# Exploring a nanobody against a Kaistia TfoX/Sxy protein

The target was a TfoX/Sxy family DNA transformation protein from Kaistia.

Target sequence: MSDRPIRLVPGIGPTTAGWLEAVDIRFESDLRRIGAVEAYWRLKHRDPDRVSLNALWCLYAVIEDIPMRAVDAESKSRLRAQLDSGNP

Starting nanobody, numbered sequentially along the chain: QVQLVESGGGVVQAGGSLRLSCAASGSGVRVIIMAWYRQAPGNVRRLVAAIFLSSGLTNYEDSVRGRFTISRDNAENTVSLQMNSLKPEDTAIYYCNVVYFRDGDDDDSNSWGQGTQVTVSS

Folding the sequences together gives this model.
């Protein structure tokens, strides 16, 4: 079974977990189904002053099963392009 | 730096309409999302409507859906919020918010307008 509660997913700290739960992303499978960009938008719209692109890098890293430090400049550029286009 | 110019607030009777406008300007930035938030006295600031400037995708708070329309204007980085069928509970300070990227910056940035009062009298 790979469907952990979001709060128990490695790479997701208490603050990010709380944000995700507040937008009804409660399990790892929810995050993987929704995707990093759409999840980021839900968080950003709810709390624009506190949610930054660091959250996007974190969500992407979790989905790709890599450490956050492995999110390279090309991946960040591609993710920024997805945000800019508005595509989920 | 991004500068925001808001306009269009005021006092209107219930059932009336108002149109808010917000223009974002700044060099070396790319604006992604423009949004309107509102804050009534004693309450937190909450999202009303948002639009992605590239795709035109919109998001609305449930209480305004069908009554408010956010749209991109012809002018670059300018959005309007058309508010129809206004109710006394729509009374609040409305703030424009912009999310943007700056070249060479790893993070996004956001800026708030100074706010414009909308008052709906019964």
């Amino acid at each position: 079974m790979s469907d952990r509660p979001i709060r128990l997913v490695p790479g997701i700290g208490p603050t990010t977990a709380g944000w995700l739960e507040a937008v009804d992303i409660r399990f790892e499978s929810d995050l993987r189904r929704i995707g990093a960009v759409e999840a980021y938008w839900r968080l950003k719209h709810r709390d624009p002053d506190r949610v930054s692109l660091n959250a996007l890098w974190c969500l992407y890293a979790v989905i790709e099963d890599i450490p956050m430090r492995a999110v390279d400049a090309e991946s960040k550029s591609r993710l920024r392009a997805q945000l800019d286009s508005g595509n989920p | 730096q991004v500068q925001l110019v808001e306009s269009g607030g005021g006092v209107v009777q219930a059932g009336g309409s108002l149109r808010l406008s917000c223009a974002a300007s700044g060099s070396g930035v790319r604006v992604i999302i423009m949004a309107w938030y509102r804050q009534a006295p004693g309450n937190v600031r909450r999202l009303v409507a948002a639009i992605f400037l590239s795709s035109g995708l919109t998001n609305y708070e449930d209480s305004v859906r069908g009554r408010f329309t956010i749209s991109r204007d012809n002018a670059e980085n300018t959005v309007s919020l058309q508010m129809n069928s206004l109710k006394p509970e729509d009374t609040a300070i409305y703030y424009c918010n912009v999310v943007y990227f700056r070249d060479g910056d790893d993070d996004d940035s956001n800026s708030w307008g100074q706010g414009t009062q909308v008052t709906v009298s019964s």

All structures and binding outcomes here came from predictions, not measurements.

## Variant 1: F101W and D107N

Put simply, F101W and D107N made the nanobody stick more tightly in the prediction. In CDR3, tryptophan kept phenylalanine's contacts with target R80 and L83 but lost target L53. N107 retained the hydrogen bond to that leucine's backbone and added one to target S52, a possible source of the gain. This became the parent sequence.

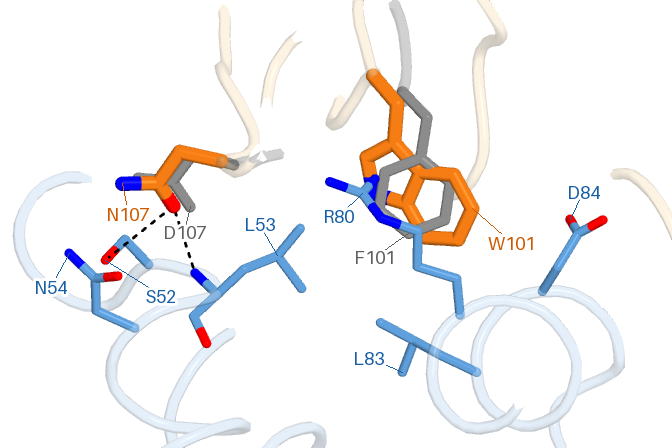
F101W and D107N near target S52, L53, R80 and L83, with old side chains gray, new ones orange and target residues blue. Each close-up shows one of several predicted models, with close polar atoms joined by dashes; the text counts only contacts that most of the models share.

## Variant 2: W101V and D108L

Once W101V and D108L were in, predicted affinity was far lower, with no reliable binding pose. D108 had formed a salt bridge with target K44 and hydrogen bonds to target Y40 and the L53 backbone. Leucine's side chain can form neither, and valine may have been too short to replace the neighboring ring.

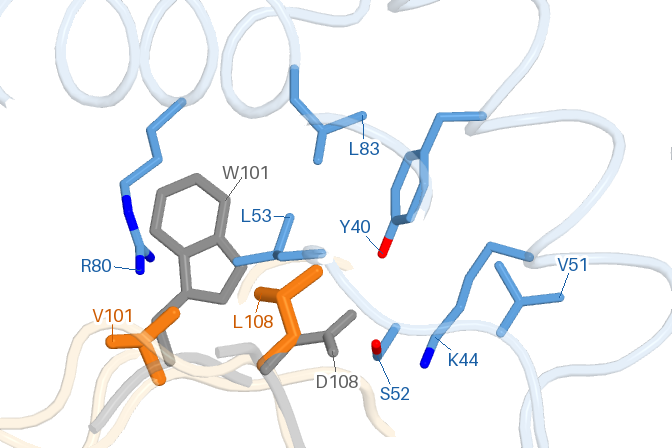
D108L and W101V laid onto the parent's pose, near target Y40, K44, L53 and L83.

## Variant 3: S55G and N110S

Computationally, the nanobody carrying S55G and N110S bound far worse than the parent and could not be placed confidently. S55 in CDR2 had hydrogen-bonded to the target's S85 backbone, while N110 in CDR3 had rested against target P48. Both side chains shrank, leaving the blame uncertain.

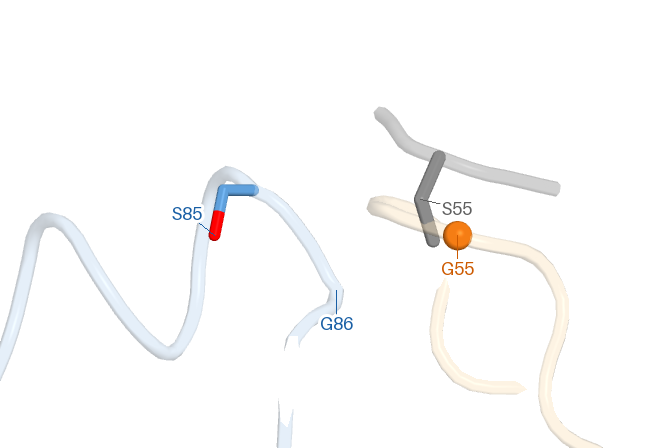
S55G beside target S85 and G86.

## Variant 4: S55A and D108N

With S55A and D108N, modelled binding came out much weaker, and the pose was uncertain. Alanine removed the hydroxyl near target S85. Asparagine kept aspartate's shape but not its charge, so losing the salt bridge to target K44 was a plausible cause.

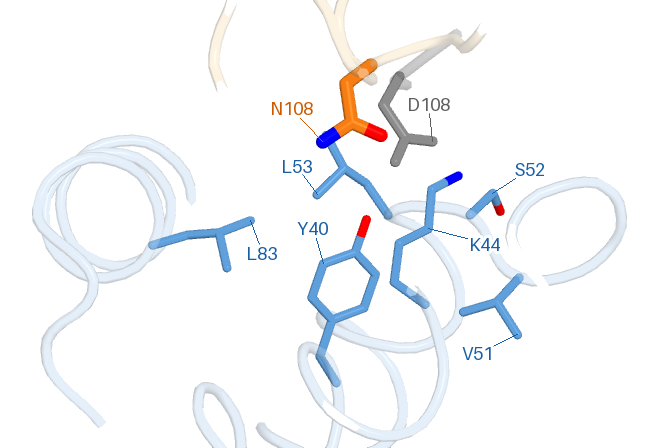
D108N laid onto the parent's pose, near target Y40, K44 and L53.

## Variant 5: N97D and D105A

N97D and D105A appeared to impair predicted binding severely, leaving no dependable complex. These CDR3 residues had played modest parts: N97 grazed target P48, and D105 bonded to target R80 through its backbone, which alanine could also do. The contacts did not explain the drop.

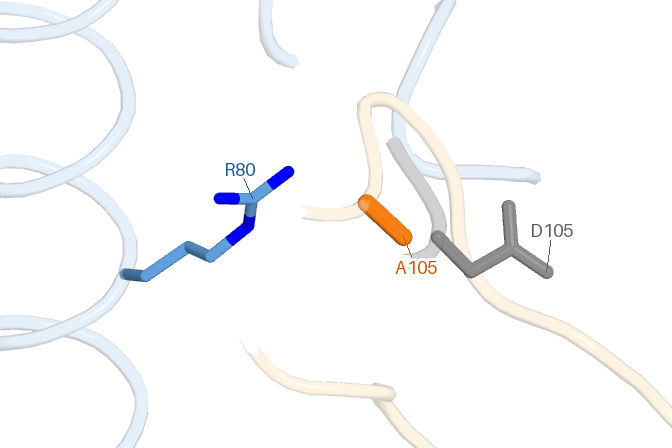
D105A beside target R80.

## Variant 6: A50P and D106L

The predicted consequence of A50P and D106L was greatly weakened binding. L106 kept the backbone hydrogen bond to target R80 but lost aspartate's salt bridge with target K76. Proline leaned more firmly on target H45 than alanine had, yet framework Y37 lost contact with target P48, perhaps because the rigid ring disturbed the nanobody's strand.

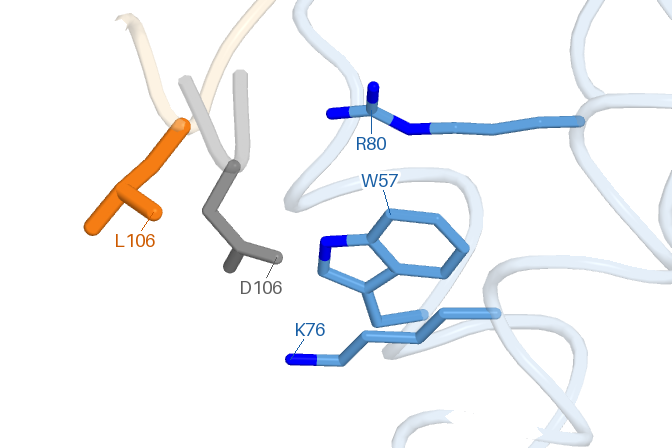
D106L near target W57, K76 and R80.

## Variant 7: I33T and S55H

Put simply, I33T and S55H loosened the predicted grip. In CDR1, the smaller, more polar threonine still met target W41 but no longer reached H45. Histidine moved position 55's hydrogen bond from the target's S85 backbone to G86. The lost nonpolar contact may have outweighed anything gained there.

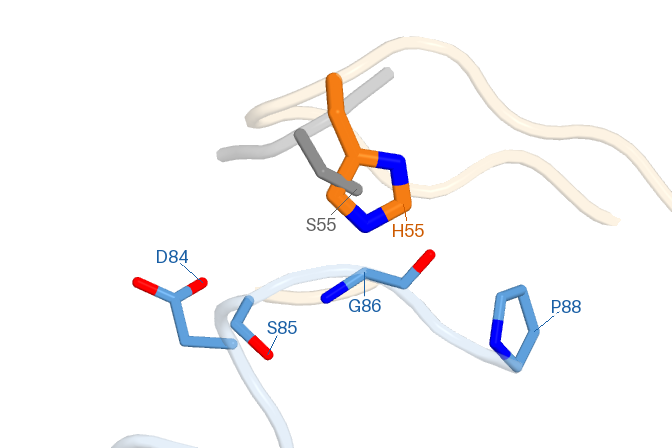
S55H near target D84, S85 and G86.

## Variant 8: R30L and V99L

Once R30L and V99L were added, expected affinity fell sharply and no trustworthy pose emerged. Leucine could not replace the salt bridge between CDR1's R30 and target D84. V99 had sat against target K44, where a longer side chain may have been crowded.

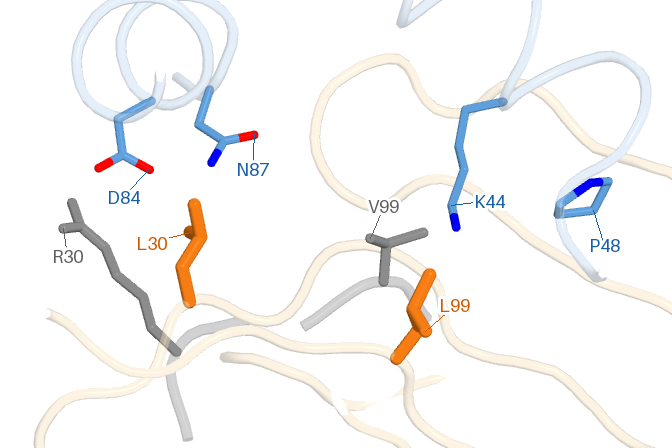
V99L and R30L near target K44, P48 and D84.

## Variant 9: F52L and W101F

Computationally, F52L with W101F bound better than the parent. Restoring F101 recovered the contact with target L53 alongside R80 and L83. In CDR2, L52 stayed against target W41 and let go of G86. Binder L57 also reached target W41, and binder I32 met target L83, suggesting a snugger hydrophobic fit. Both changes entered the parent sequence.

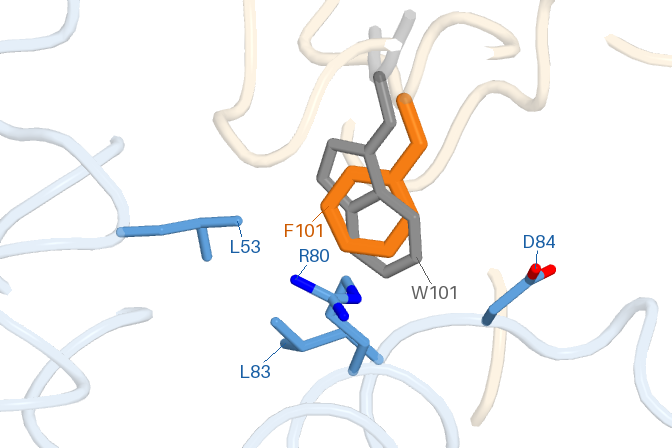
W101F among target L53, R80, L83 and D84.

## Variant 10: L57V and F101V

With L57V and F101V, predicted binding came out far weaker, without a credible pose. Binder L57 had covered target W41, and F101 had spanned target L53, R80 and L83. Valine is also nonpolar, but probably lacked the reach at one or both sites.

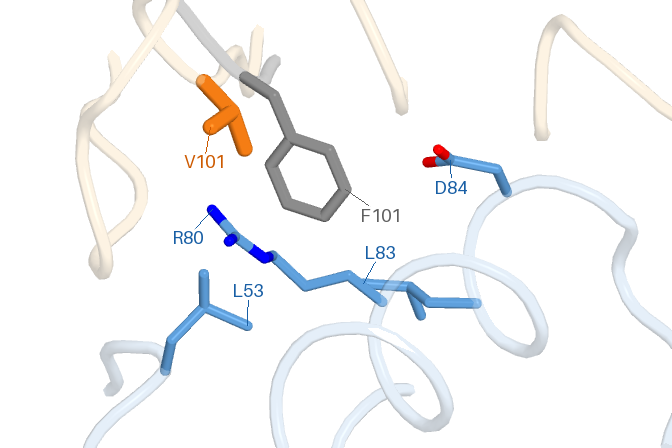
F101V among target L53, R80, L83 and D84.

## Variant 11: I33W and A50E

I33W and A50E appeared to damage modelled binding badly, leaving the placement unresolved. I33 had fitted against target W41 and K44, and A50 against target W41 and H45. A bulky ring and a partly buried charge could each have disrupted this close fit.

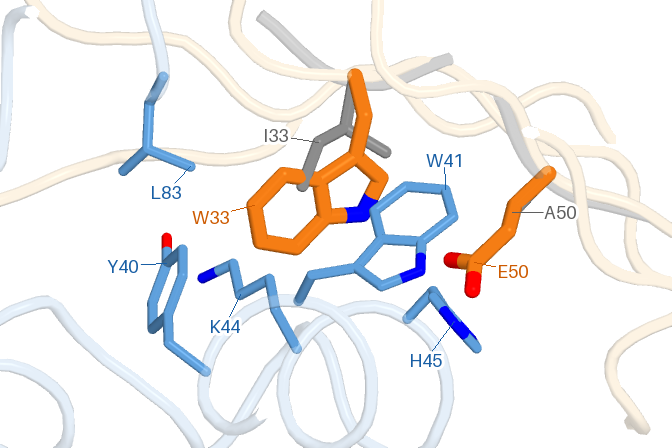
I33W and A50E laid onto the parent's pose, near target W41, K44 and H45.

## Variant 12: R30H and D108I

The computed consequence of R30H and D108I was much weaker binding and no convincing pose. Histidine is short and mostly neutral, a poor substitute for arginine opposite target D84. Isoleucine offered no charge for target K44, so two salt bridges were probably lost together.

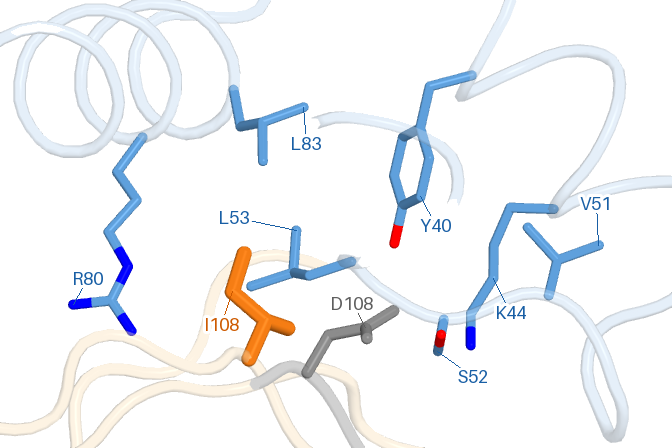
D108I near target Y40, K44, S52 and L53.

## Variant 13: R30S and N110S

Put simply, R30S and N110S were predicted to make the nanobody stick less tightly. S30 only brushed target D84, with no salt bridge. S110 gave up asparagine's hydrogen bond to target D49 and its close contact with P48. Both serines seemed too short for these partners.

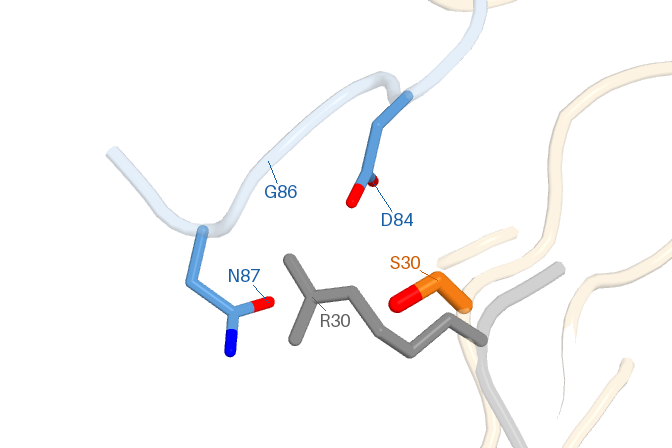
R30S near target D84, G86 and N87.

## Variant 14: L53S and N107W

Once L53S and N107W were present, predicted affinity was much lower and the arrangement doubtful. Binder L53 had scarcely met target S85, though it may have supported CDR2. N107 had hydrogen-bonded to the target's L53 backbone, a role likely ill suited to bulky tryptophan.

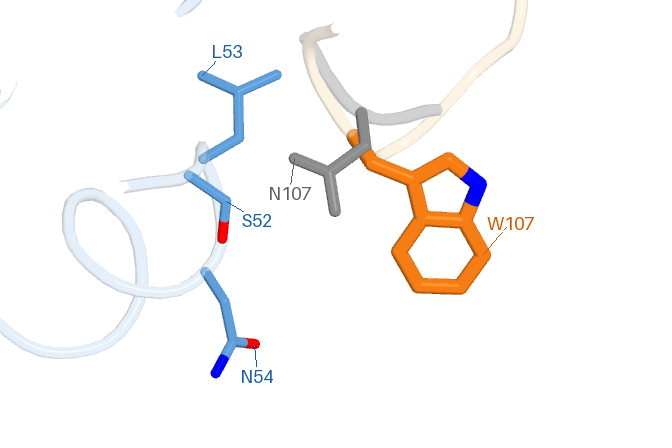
N107W near target S52, L53 and N54.

## Variant 15: R30Y and L53Y

Computationally, the variant carrying R30Y and L53Y bound far worse, with no well-defined pose. Tyrosine could not supply arginine's positive charge to target D84. The second tyrosine added bulk where binder L53 had only skimmed target S85, so its role was unclear.

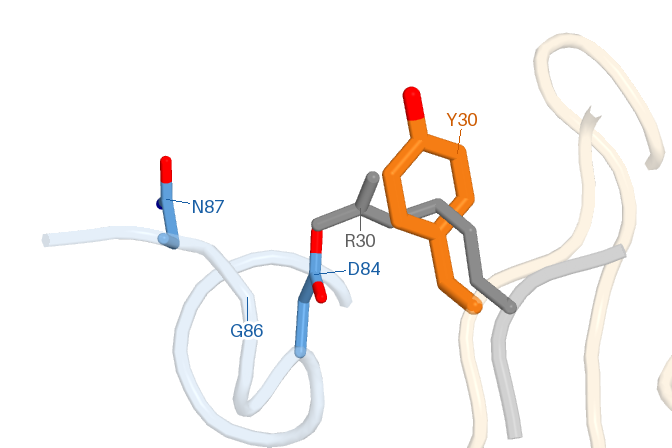
R30Y near target D84, G86 and N87.

## Variant 16: I32K and S54F

With I32K and S54F, expected binding came out much weaker, and docking was unreliable. Lysine put a charge where I32 had met nonpolar target L83. S54 had nestled against target L83, D84 and S85 while hydrogen-bonding to the Q82 backbone, a niche probably too tight for phenylalanine.

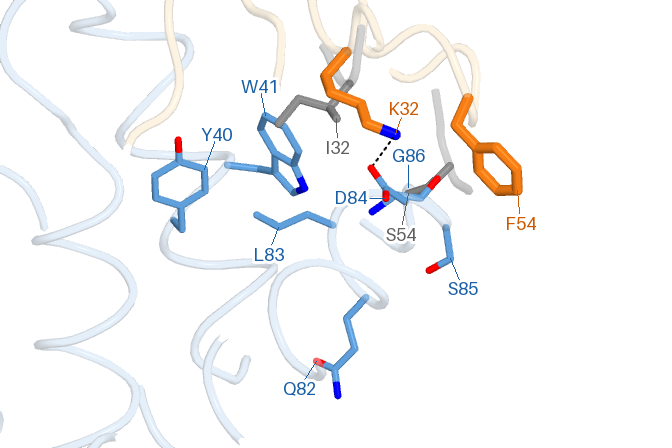
S54F and I32K near target Q82, L83, D84 and S85.

## Variant 17: S55K and T58S

S55K and T58S appeared to improve predicted binding. S55 had no consistent contact in this parent, whereas lysine lightly touched target V37 and Q82. Position 58 grazed target W41 before and after. Such faint contacts did not clearly explain the gain, but both changes were kept.

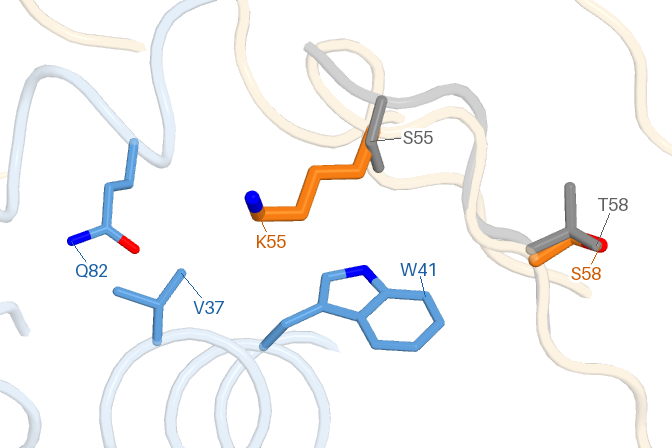
S55K and T58S near target V37, W41 and Q82.

## What this target wants from a binder

Variant 17 was the best design, predicted to bind far better than the start through a confidently modelled interface. It carried F52L, S55K, T58S and D107N.

Final sequence: QVQLVESGGGVVQAGGSLRLSCAASGSGVRVIIMAWYRQAPGNVRRLVAAILLSKGLSNYEDSVRGRFTISRDNAENTVSLQMNSLKPEDTAIYYCNVVYFRDGDDNDSNSWGQGTQVTVSS

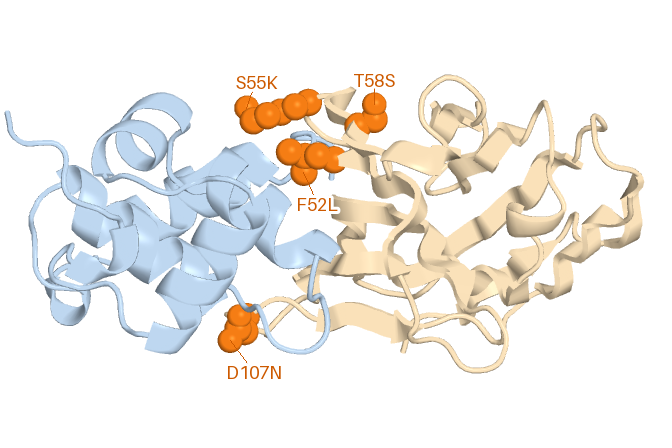
The final complex, with the target pale blue, the nanobody pale orange and side chains differing from the start as orange spheres.

Changes always came in pairs, so preferences at single positions remain inferences. The predictions favored a nonpolar cover for target W41, supplied by binder I33, L52 and L57, with small A50 against target H45 and V99 against K44. They also favored an aromatic ring at binder position 101, ending with phenylalanine across target L53, R80 and L83, with binder I32 helping cover L83.

Two charge pairs persisted: binder R30 with target D84, and binder D108 with target K44. Every variant replacing either binder residue was predicted to bind worse. Compact polar side chains suited binder positions 54, 107 and 110, bonding to the target's Q82 and L83 backbone, L53 backbone and D49, respectively. The framework contributed too, with Y37, L47 and W112 along target H45, P48 and D49.

The predictions argued against removing those charges, shrinking position 101 to valine, or forcing bulk or charge into the close contacts around target W41 and L83.